# Designing a Minibinder for a Coemansia UBC Domain

A leucine set among lysines and arginines marks this helical site on the target, a UBC core domain-containing protein from Coemansia. All structures and binding effects here are computed, not measured.

Target sequence: MAAALRTKRLLRELRQLKKTPSAHIALDATDSIDRWTVRLRGVKGTLYADEEFTLAFDFPATYPHEAPTVVFVGAVPVHPHIYSNGHICLSILYKYWCPVLTVDAICQSVLSMLSSCEKKSEPHH

Starting 65-residue binder: MPKLTDEEVEEAIGNPKAIQEFVRFPKEVAKIKSPEELEKFLKERPELSEAGRKLLRFFFQIRQQ

Here is the predicted structure of the unmutated complex.
Amino acid sequence: MAAALRTKRLLRELRQLKKTPSAHIALDATDSIDRWTVRLRGVKGTLYADEEFTLAFDFPATYPHEAPTVVFVGAVPVHPHIYSNGHICLSILYKYWCPVLTVDAICQSVLSMLSSCEKKSEPHH
Amino acid sequence: MPKLTDEEVEEAIGNPKAIQEFVRFPKEVAKIKSPEELEKFLKERPELSEAGRKLLRFFFQIRQQ
Repeated sequence: MAAALRTKRLLRELRQLKKTPSAHIALDATDSIDRWTVRLRGVKGTLYADEEFTLAFDFPATYPHEAPTVVFVGAVPVHPHIYSNGHICLSILYKYWCPVLTVDAICQSVLSMLSSCEKKSEPHH
Repeated sequence: MPKLTDEEVEEAIGNPKAIQEFVRFPKEVAKIKSPEELEKFLKERPELSEAGRKLLRFFFQIRQQ
């Protein structure tokens, strides 16, 4: 299996995240290369301004050919595409996953989804 | 611990031996909580390459920041 290629990609992503600090996206913890938590801060002027959330990333053995598992942990935002268990209905995490997408790109997409919300509501089933 | 330059980190990430060394001890590395524990881990394993040591230091620095 391509464990070395996966590790090399993840180490490069970690380096990039640290080199380009953001007020809205920050690495929170990584006890191992296989699982990260990333802190998100809601964008000013949105319904989530000044709110902080934590995403947990779990990378499959085949990353980046397969998407990571990405869920909110702890406080979960109320949003039409985010379930109360932290599951995120975002197409780039499955149907439209592309190996060029990074943890940073996923976090930017989640922030964009939050920022475009006009009304906080639970998902419809 | 001395800060690694971007060039040092990229060279170590691109070194296959360093990557293989990095993936050998995931449970042990996860338990390291301090710079003193990291140096002890490295001293106990003199066979580790310089590039592998750089990767372990880089990863630990990332975790502490």

The target presents Leu11 and Leu14 on a helix, beside a strand and loop carrying Thr30, Ser32 and Ile33. Each design mutates the template, meaning the best binder so far, and is compared with it.

Design 1. Assess whether mutating glutamate 10 to arginine and isoleucine 19 to methionine is likely to gain or lose affinity. Result: A large loss is predicted, with no reliable binding pose. In helix 1, Glu10 forms salt bridges with target Arg12 and Arg15, which an arginine would probably repel. Methionine may also fit poorly where Ile19, in helix 2, meets target Ala4, Thr7 and Lys8.

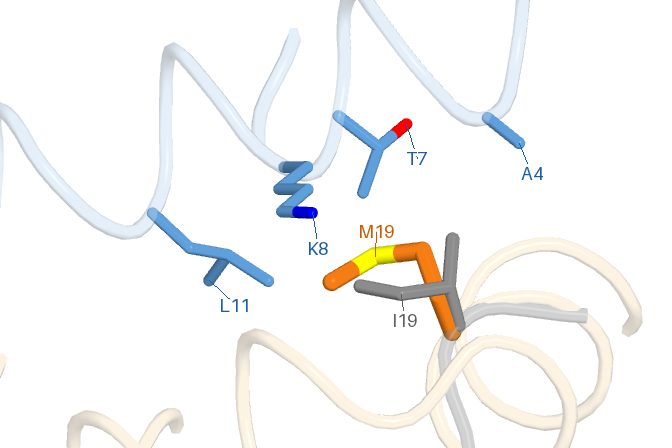
Isoleucine 19 to methionine, overlaid on the template pose near target Ala4, Thr7 and Lys8, with the old side chain gray, the new orange and target residues blue. Here and below, any dashes link polar atoms that lie close in one sampled model; only those that persist from model to model count as bonds in the text.

Design 2. True or false: mutating leucine 38 to phenylalanine and isoleucine 62 to valine weakens predicted binding. Result: False, it strengthens, and this becomes the template. In helix 4, the shorter Val62 keeps target Lys18 but gives up Leu14, which binder Phe58 now reaches. Binder Arg63 gains a hydrogen bond to the target's Thr30 backbone. Position 38, in helix 3, makes no lasting target contact, though either mutation could be responsible.

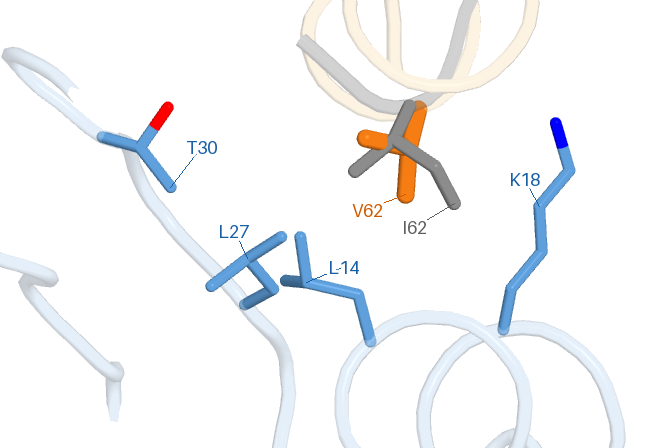
Isoleucine 62 to valine, near target Leu14 and Lys18.

Design 3. What happens to binding on mutating phenylalanine 58 to tryptophan and phenylalanine 59 to serine? Result: It likely drops sharply, leaving no dependable pose. The two helix 4 rings cover target Leu11, Leu14 and Ile33 between them. Tryptophan may be too bulky, and serine too small and polar, for this greasy patch.

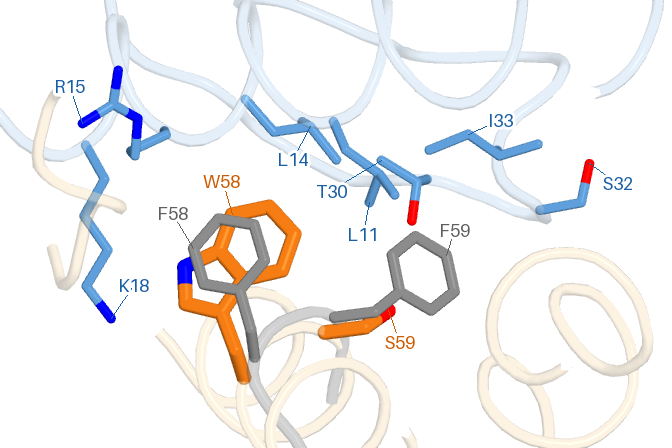
Phenylalanine 58 to tryptophan and phenylalanine 59 to serine, overlaid on the template pose near target Leu11, Leu14 and Ile33.

Design 4. Assess the likely effect on affinity of mutating isoleucine 19 to glutamine and leucine 55 to isoleucine. Result: Affinity is expected to fall steeply, and the pose is uncertain. Glutamine puts a polar group where Ile19 lies against target Ala4 and Thr7. Isoleucine branches closer to the backbone and may not reproduce the fit of Leu55 against target Leu11.

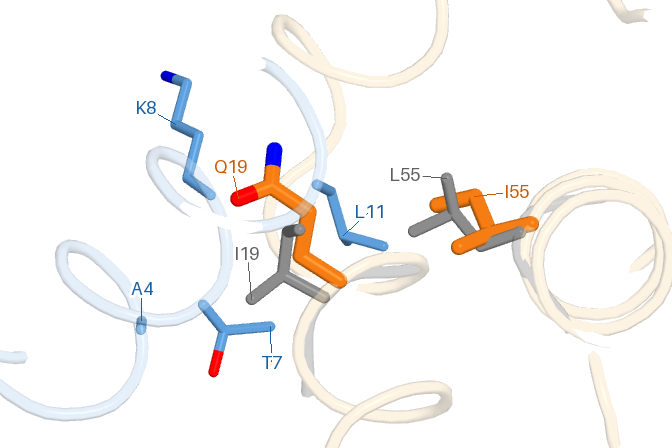
Isoleucine 19 to glutamine and leucine 55 to isoleucine, overlaid on the template pose near target Ala4, Thr7 and Leu11.

Design 5. True or false: mutating aspartate 6 to glutamate, isoleucine 13 to leucine and lysine 27 to threonine weakens predicted binding. Result: True, greatly, and no convincing pose emerges. In the template, Asp6 pairs with target Arg15 and Lys19, Ile13 rests on Lys8, Leu11 and Arg12, and Lys27 only brushes the target. The first two swaps preserve chemistry, so shape may matter, but the cause is unresolved.

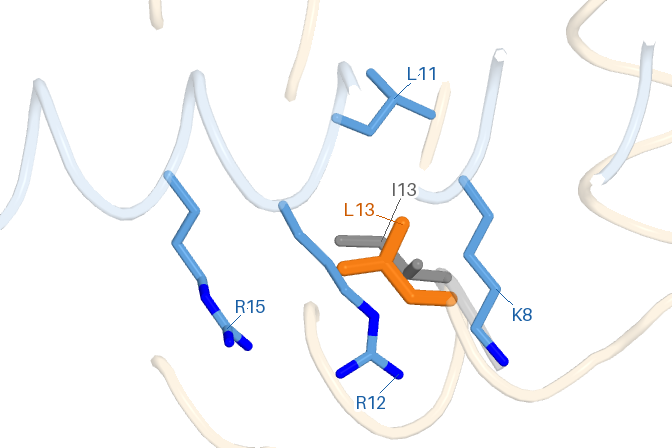
Isoleucine 13 to leucine, near target Lys8, Leu11 and Arg12.

Design 6. What happens to binding on mutating aspartate 6 to alanine and phenylalanine 58 to methionine? Result: It likely falls a long way. The binder takes a different pose, in which neither new residue stays in touch with the target. Losing both the salt bridges of Asp6 and the ring over target Leu11, Leu14 and Arg15 plausibly unseats it.

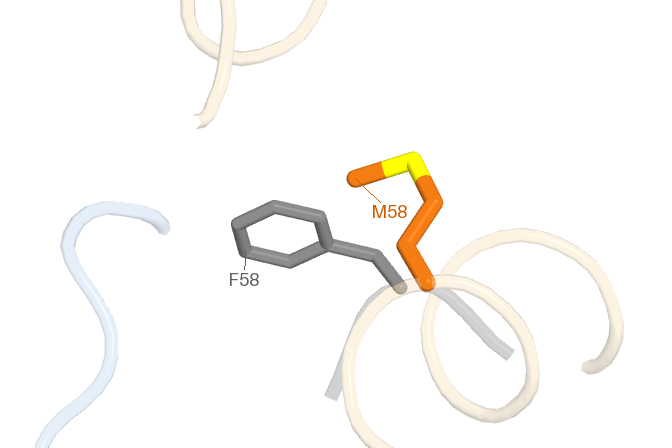
Phenylalanine 58 to methionine, with the template overlaid on the new pose and no target residue close enough to draw.

Design 7. Assess whether mutating alanine 18 to glycine and phenylalanine 58 to tyrosine is likely to gain or lose affinity. Result: A large loss is predicted. Tyr58 gains a hydrogen bond to the target's Arg15 backbone but leaves Leu11, while binder Val62 replaces Phe59 on target Leu14. The hydroxyl may displace useful nonpolar packing, and glycine, though off the interface, may loosen helix 2.

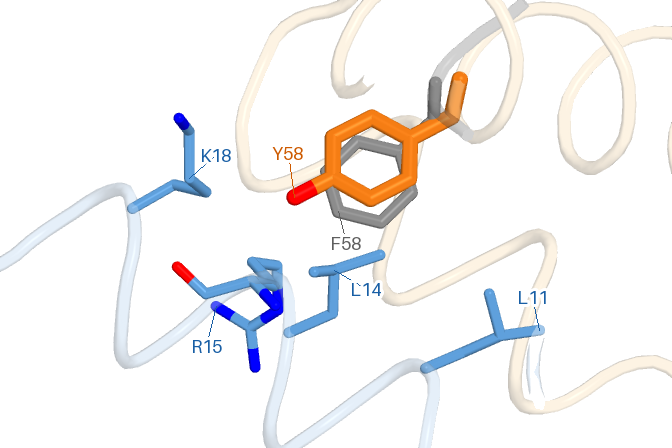
Phenylalanine 58 to tyrosine, near target Leu11, Leu14 and Arg15.

Design 8. True or false: mutating isoleucine 19 to valine, proline 26 to glycine and glutamine 64 to methionine weakens predicted binding. Result: False, it improves, and all three enter the template. Val19 stays on target Ala4 and Thr7 without Lys8, so a compact branched group seems sufficient. Gly26 gives up the proline's contact with target Ile33, and position 64 remains off the interface. These contacts do not explain the gain.

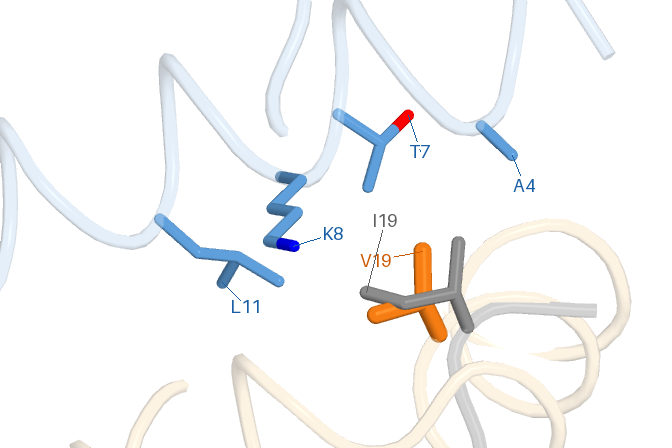
Isoleucine 19 to valine, near target Ala4, Thr7 and Lys8.

Design 9. What happens to binding on mutating valine 23 to alanine and lysine 27 to aspartate? Result: It likely goes down sharply. In helix 2, Ala23 only grazes target Thr7, where valine sits firmly. Lys27 forms a salt bridge with target Asp34 in this template, whereas Asp27 brings like charges together. Lost packing and repulsion may both contribute.

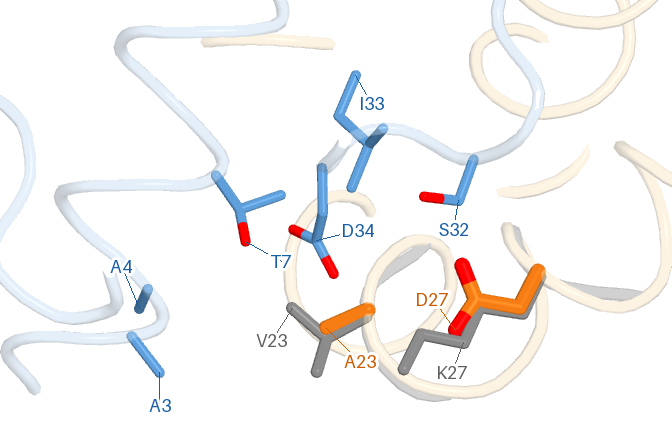
Valine 23 to alanine and lysine 27 to aspartate, near target Thr7 and Asp34.

Design 10. Assess the likely effect on affinity of mutating isoleucine 13 to glutamate and phenylalanine 22 to isoleucine. Result: A steep decline is expected, with no trustworthy pose. Despite the target arginines nearby, Ile13 also covers target Leu11, probably a poor place for a charge. Isoleucine may be too short to span target Thr7, Leu11 and Ile33 as Phe22 does.

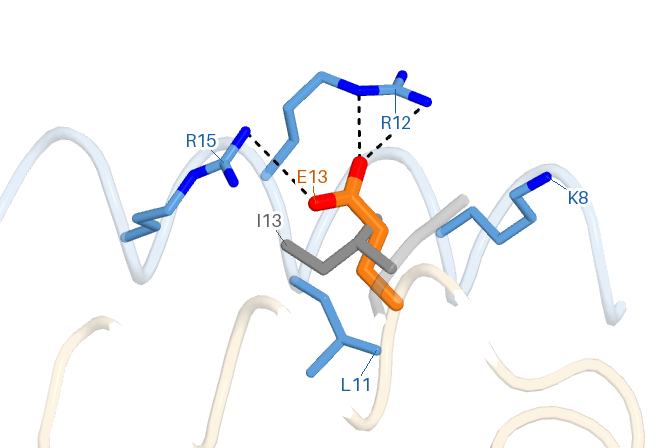
Isoleucine 13 to glutamate, near target Leu11, Arg12 and Arg15.

Design 11. True or false: mutating glutamate 10 to methionine and phenylalanine 59 to glutamine weakens predicted binding. Result: True, by a wide margin, and the pose is unresolved. Methionine cannot keep the salt bridge to target Arg15. Glutamine probably substitutes poorly for the ring lying against target Leu14, Thr30, Ser32 and Ile33.

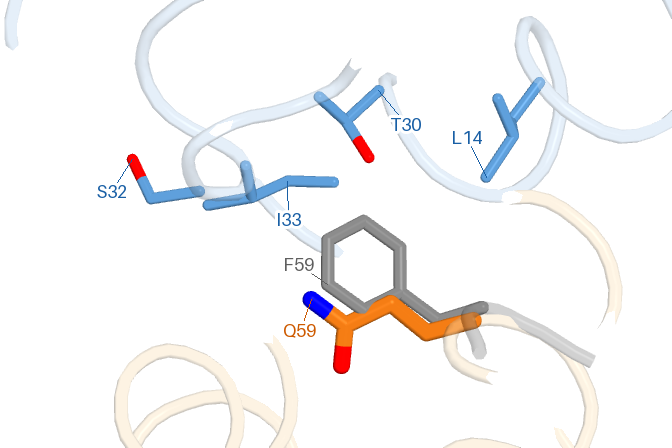
Phenylalanine 59 to glutamine, near target Leu14, Thr30, Ser32 and Ile33.

Design 12. What happens to binding on mutating lysine 17 to glutamate and glutamine 20 to asparagine? Result: It likely goes up, and both mutations join the template. In helix 2, position 17 has no lasting target contact, and position 20 skims target Ala4 before and after. The contacts offer no explanation.

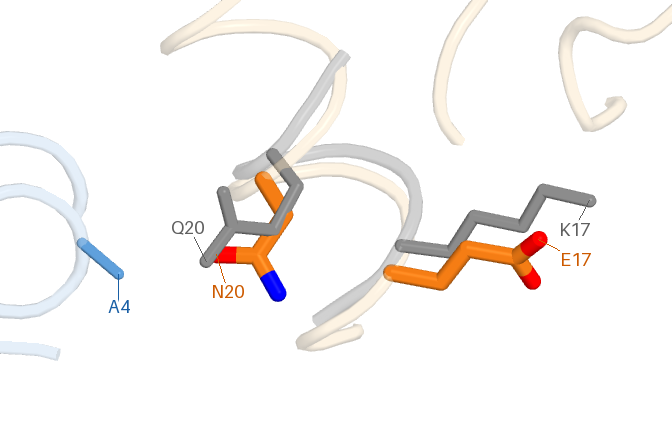
Lysine 17 to glutamate and glutamine 20 to asparagine, with target Ala4.

Design 13. Assess whether mutating valine 19 to alanine and arginine 63 to glutamate is likely to gain or lose affinity. Result: A large loss is predicted, without a credible pose. Alanine may be too small to fill the space by target Ala4, Thr7 and Lys8. Glutamate's side chain cannot donate a hydrogen bond to the target's Thr30 backbone as arginine's can.

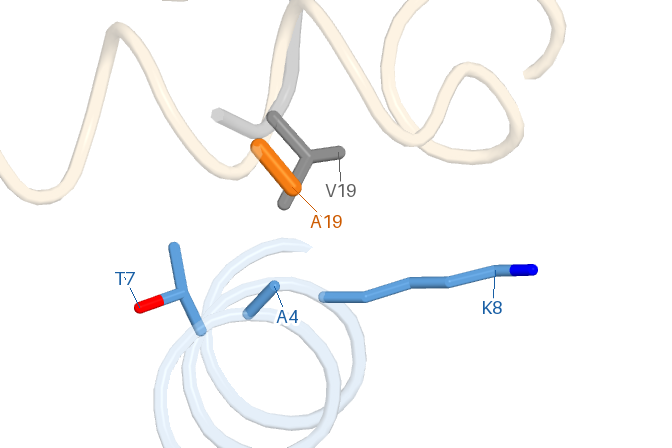
Valine 19 to alanine, near target Ala4, Thr7 and Lys8.

Design 14. True or false: mutating glutamate 17 to lysine and glutamate 28 to lysine weakens predicted binding. Result: False; it barely shifts, and the template stays. Neither helix 2 position holds a target contact, before or after. Restoring Lys17 in this pair costs little, which cautions against crediting Glu17 for the earlier gain.

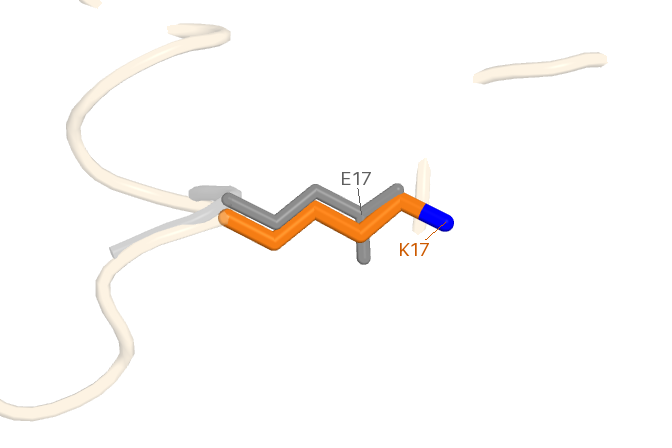
Glutamate 17 to lysine, with no target residue close enough to draw.

Design 15. What happens to binding on mutating aspartate 6 to tryptophan and glutamine 65 to phenylalanine? Result: It likely stays put, and the template is retained. Trp6 trades salt bridges with target Arg15 and Lys19 for packing along Arg15, Lys18 and Lys19, plus a backbone hydrogen bond to Arg15. That exchange may be roughly even. The binder's terminal residue makes only glancing contacts in either form.

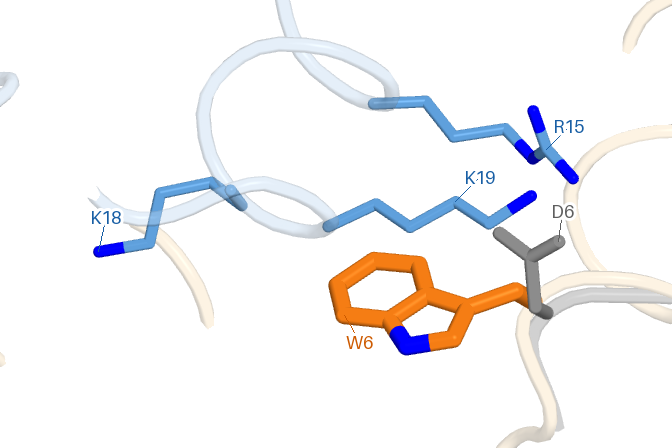
Aspartate 6 to tryptophan, near target Arg15, Lys18 and Lys19.

Design 16. Assess the likely effect on affinity of mutating valine 23 to tyrosine and alanine 30 to histidine. Result: A loss is predicted, milder than the earlier ones. Tyr23 keeps target Ala3 but loses Thr7, and His30 only brushes target Ser32, where alanine fits closely. Both may be too large, and a new hydrogen bond from binder Gln65 to target Lys18 apparently does not compensate.

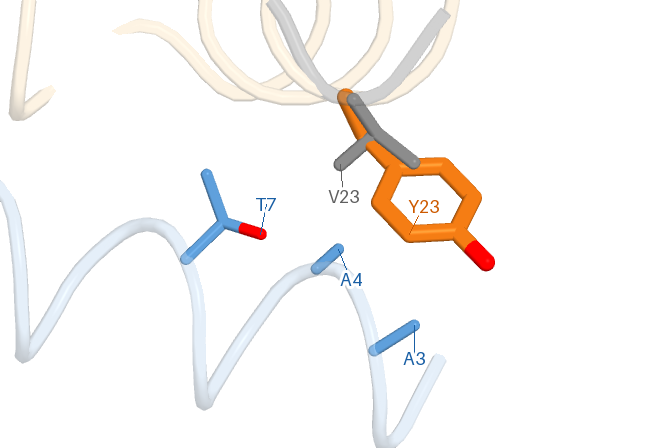
Valine 23 to tyrosine, near target Ala3, Ala4 and Thr7.

The best binder overall is design 12, which also carries the mutations of designs 2 and 8. It is predicted to bind far better than the starting design, with a confidently modelled interface.

Final sequence: MPKLTDEEVEEAIGNPEAVNEFVRFGKEVAKIKSPEEFEKFLKERPELSEAGRKLLRFFFQVRMQ

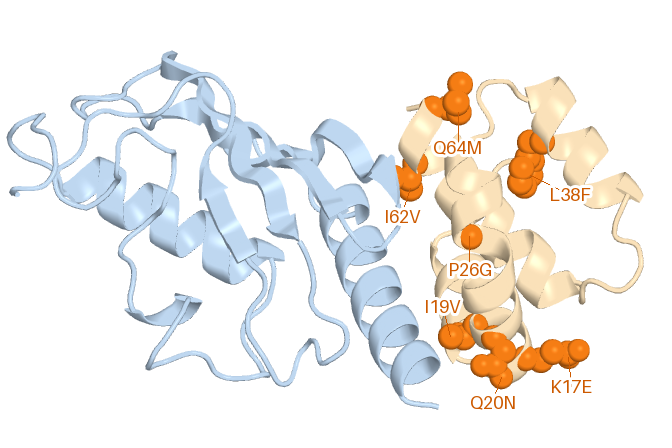
The final complex, with the target pale blue, the binder pale orange and side chains that differ from the start as orange spheres.

Since no mutation is tested alone, the preferences of single positions are inferred. The predictions favor a nonpolar core of binder Ile13, Phe22, Leu55, Phe58 and Phe59 over target Leu11, Leu14 and Ile33. Around it they favor compact side chains: valine at binder positions 19, 23 and 62, and alanine at 30. At the rim, they favor binder Glu10 facing target Arg12 and Arg15, and Arg63 reaching the target's Thr30 backbone. Binder position 6 accepts aspartate or tryptophan against target Arg15 and Lys19.

The predictions argue against polar or reshaped core residues, alanine at binder positions 19 and 23, bulk at 23 and 30, and like charges opposite the target's arginines or Asp34.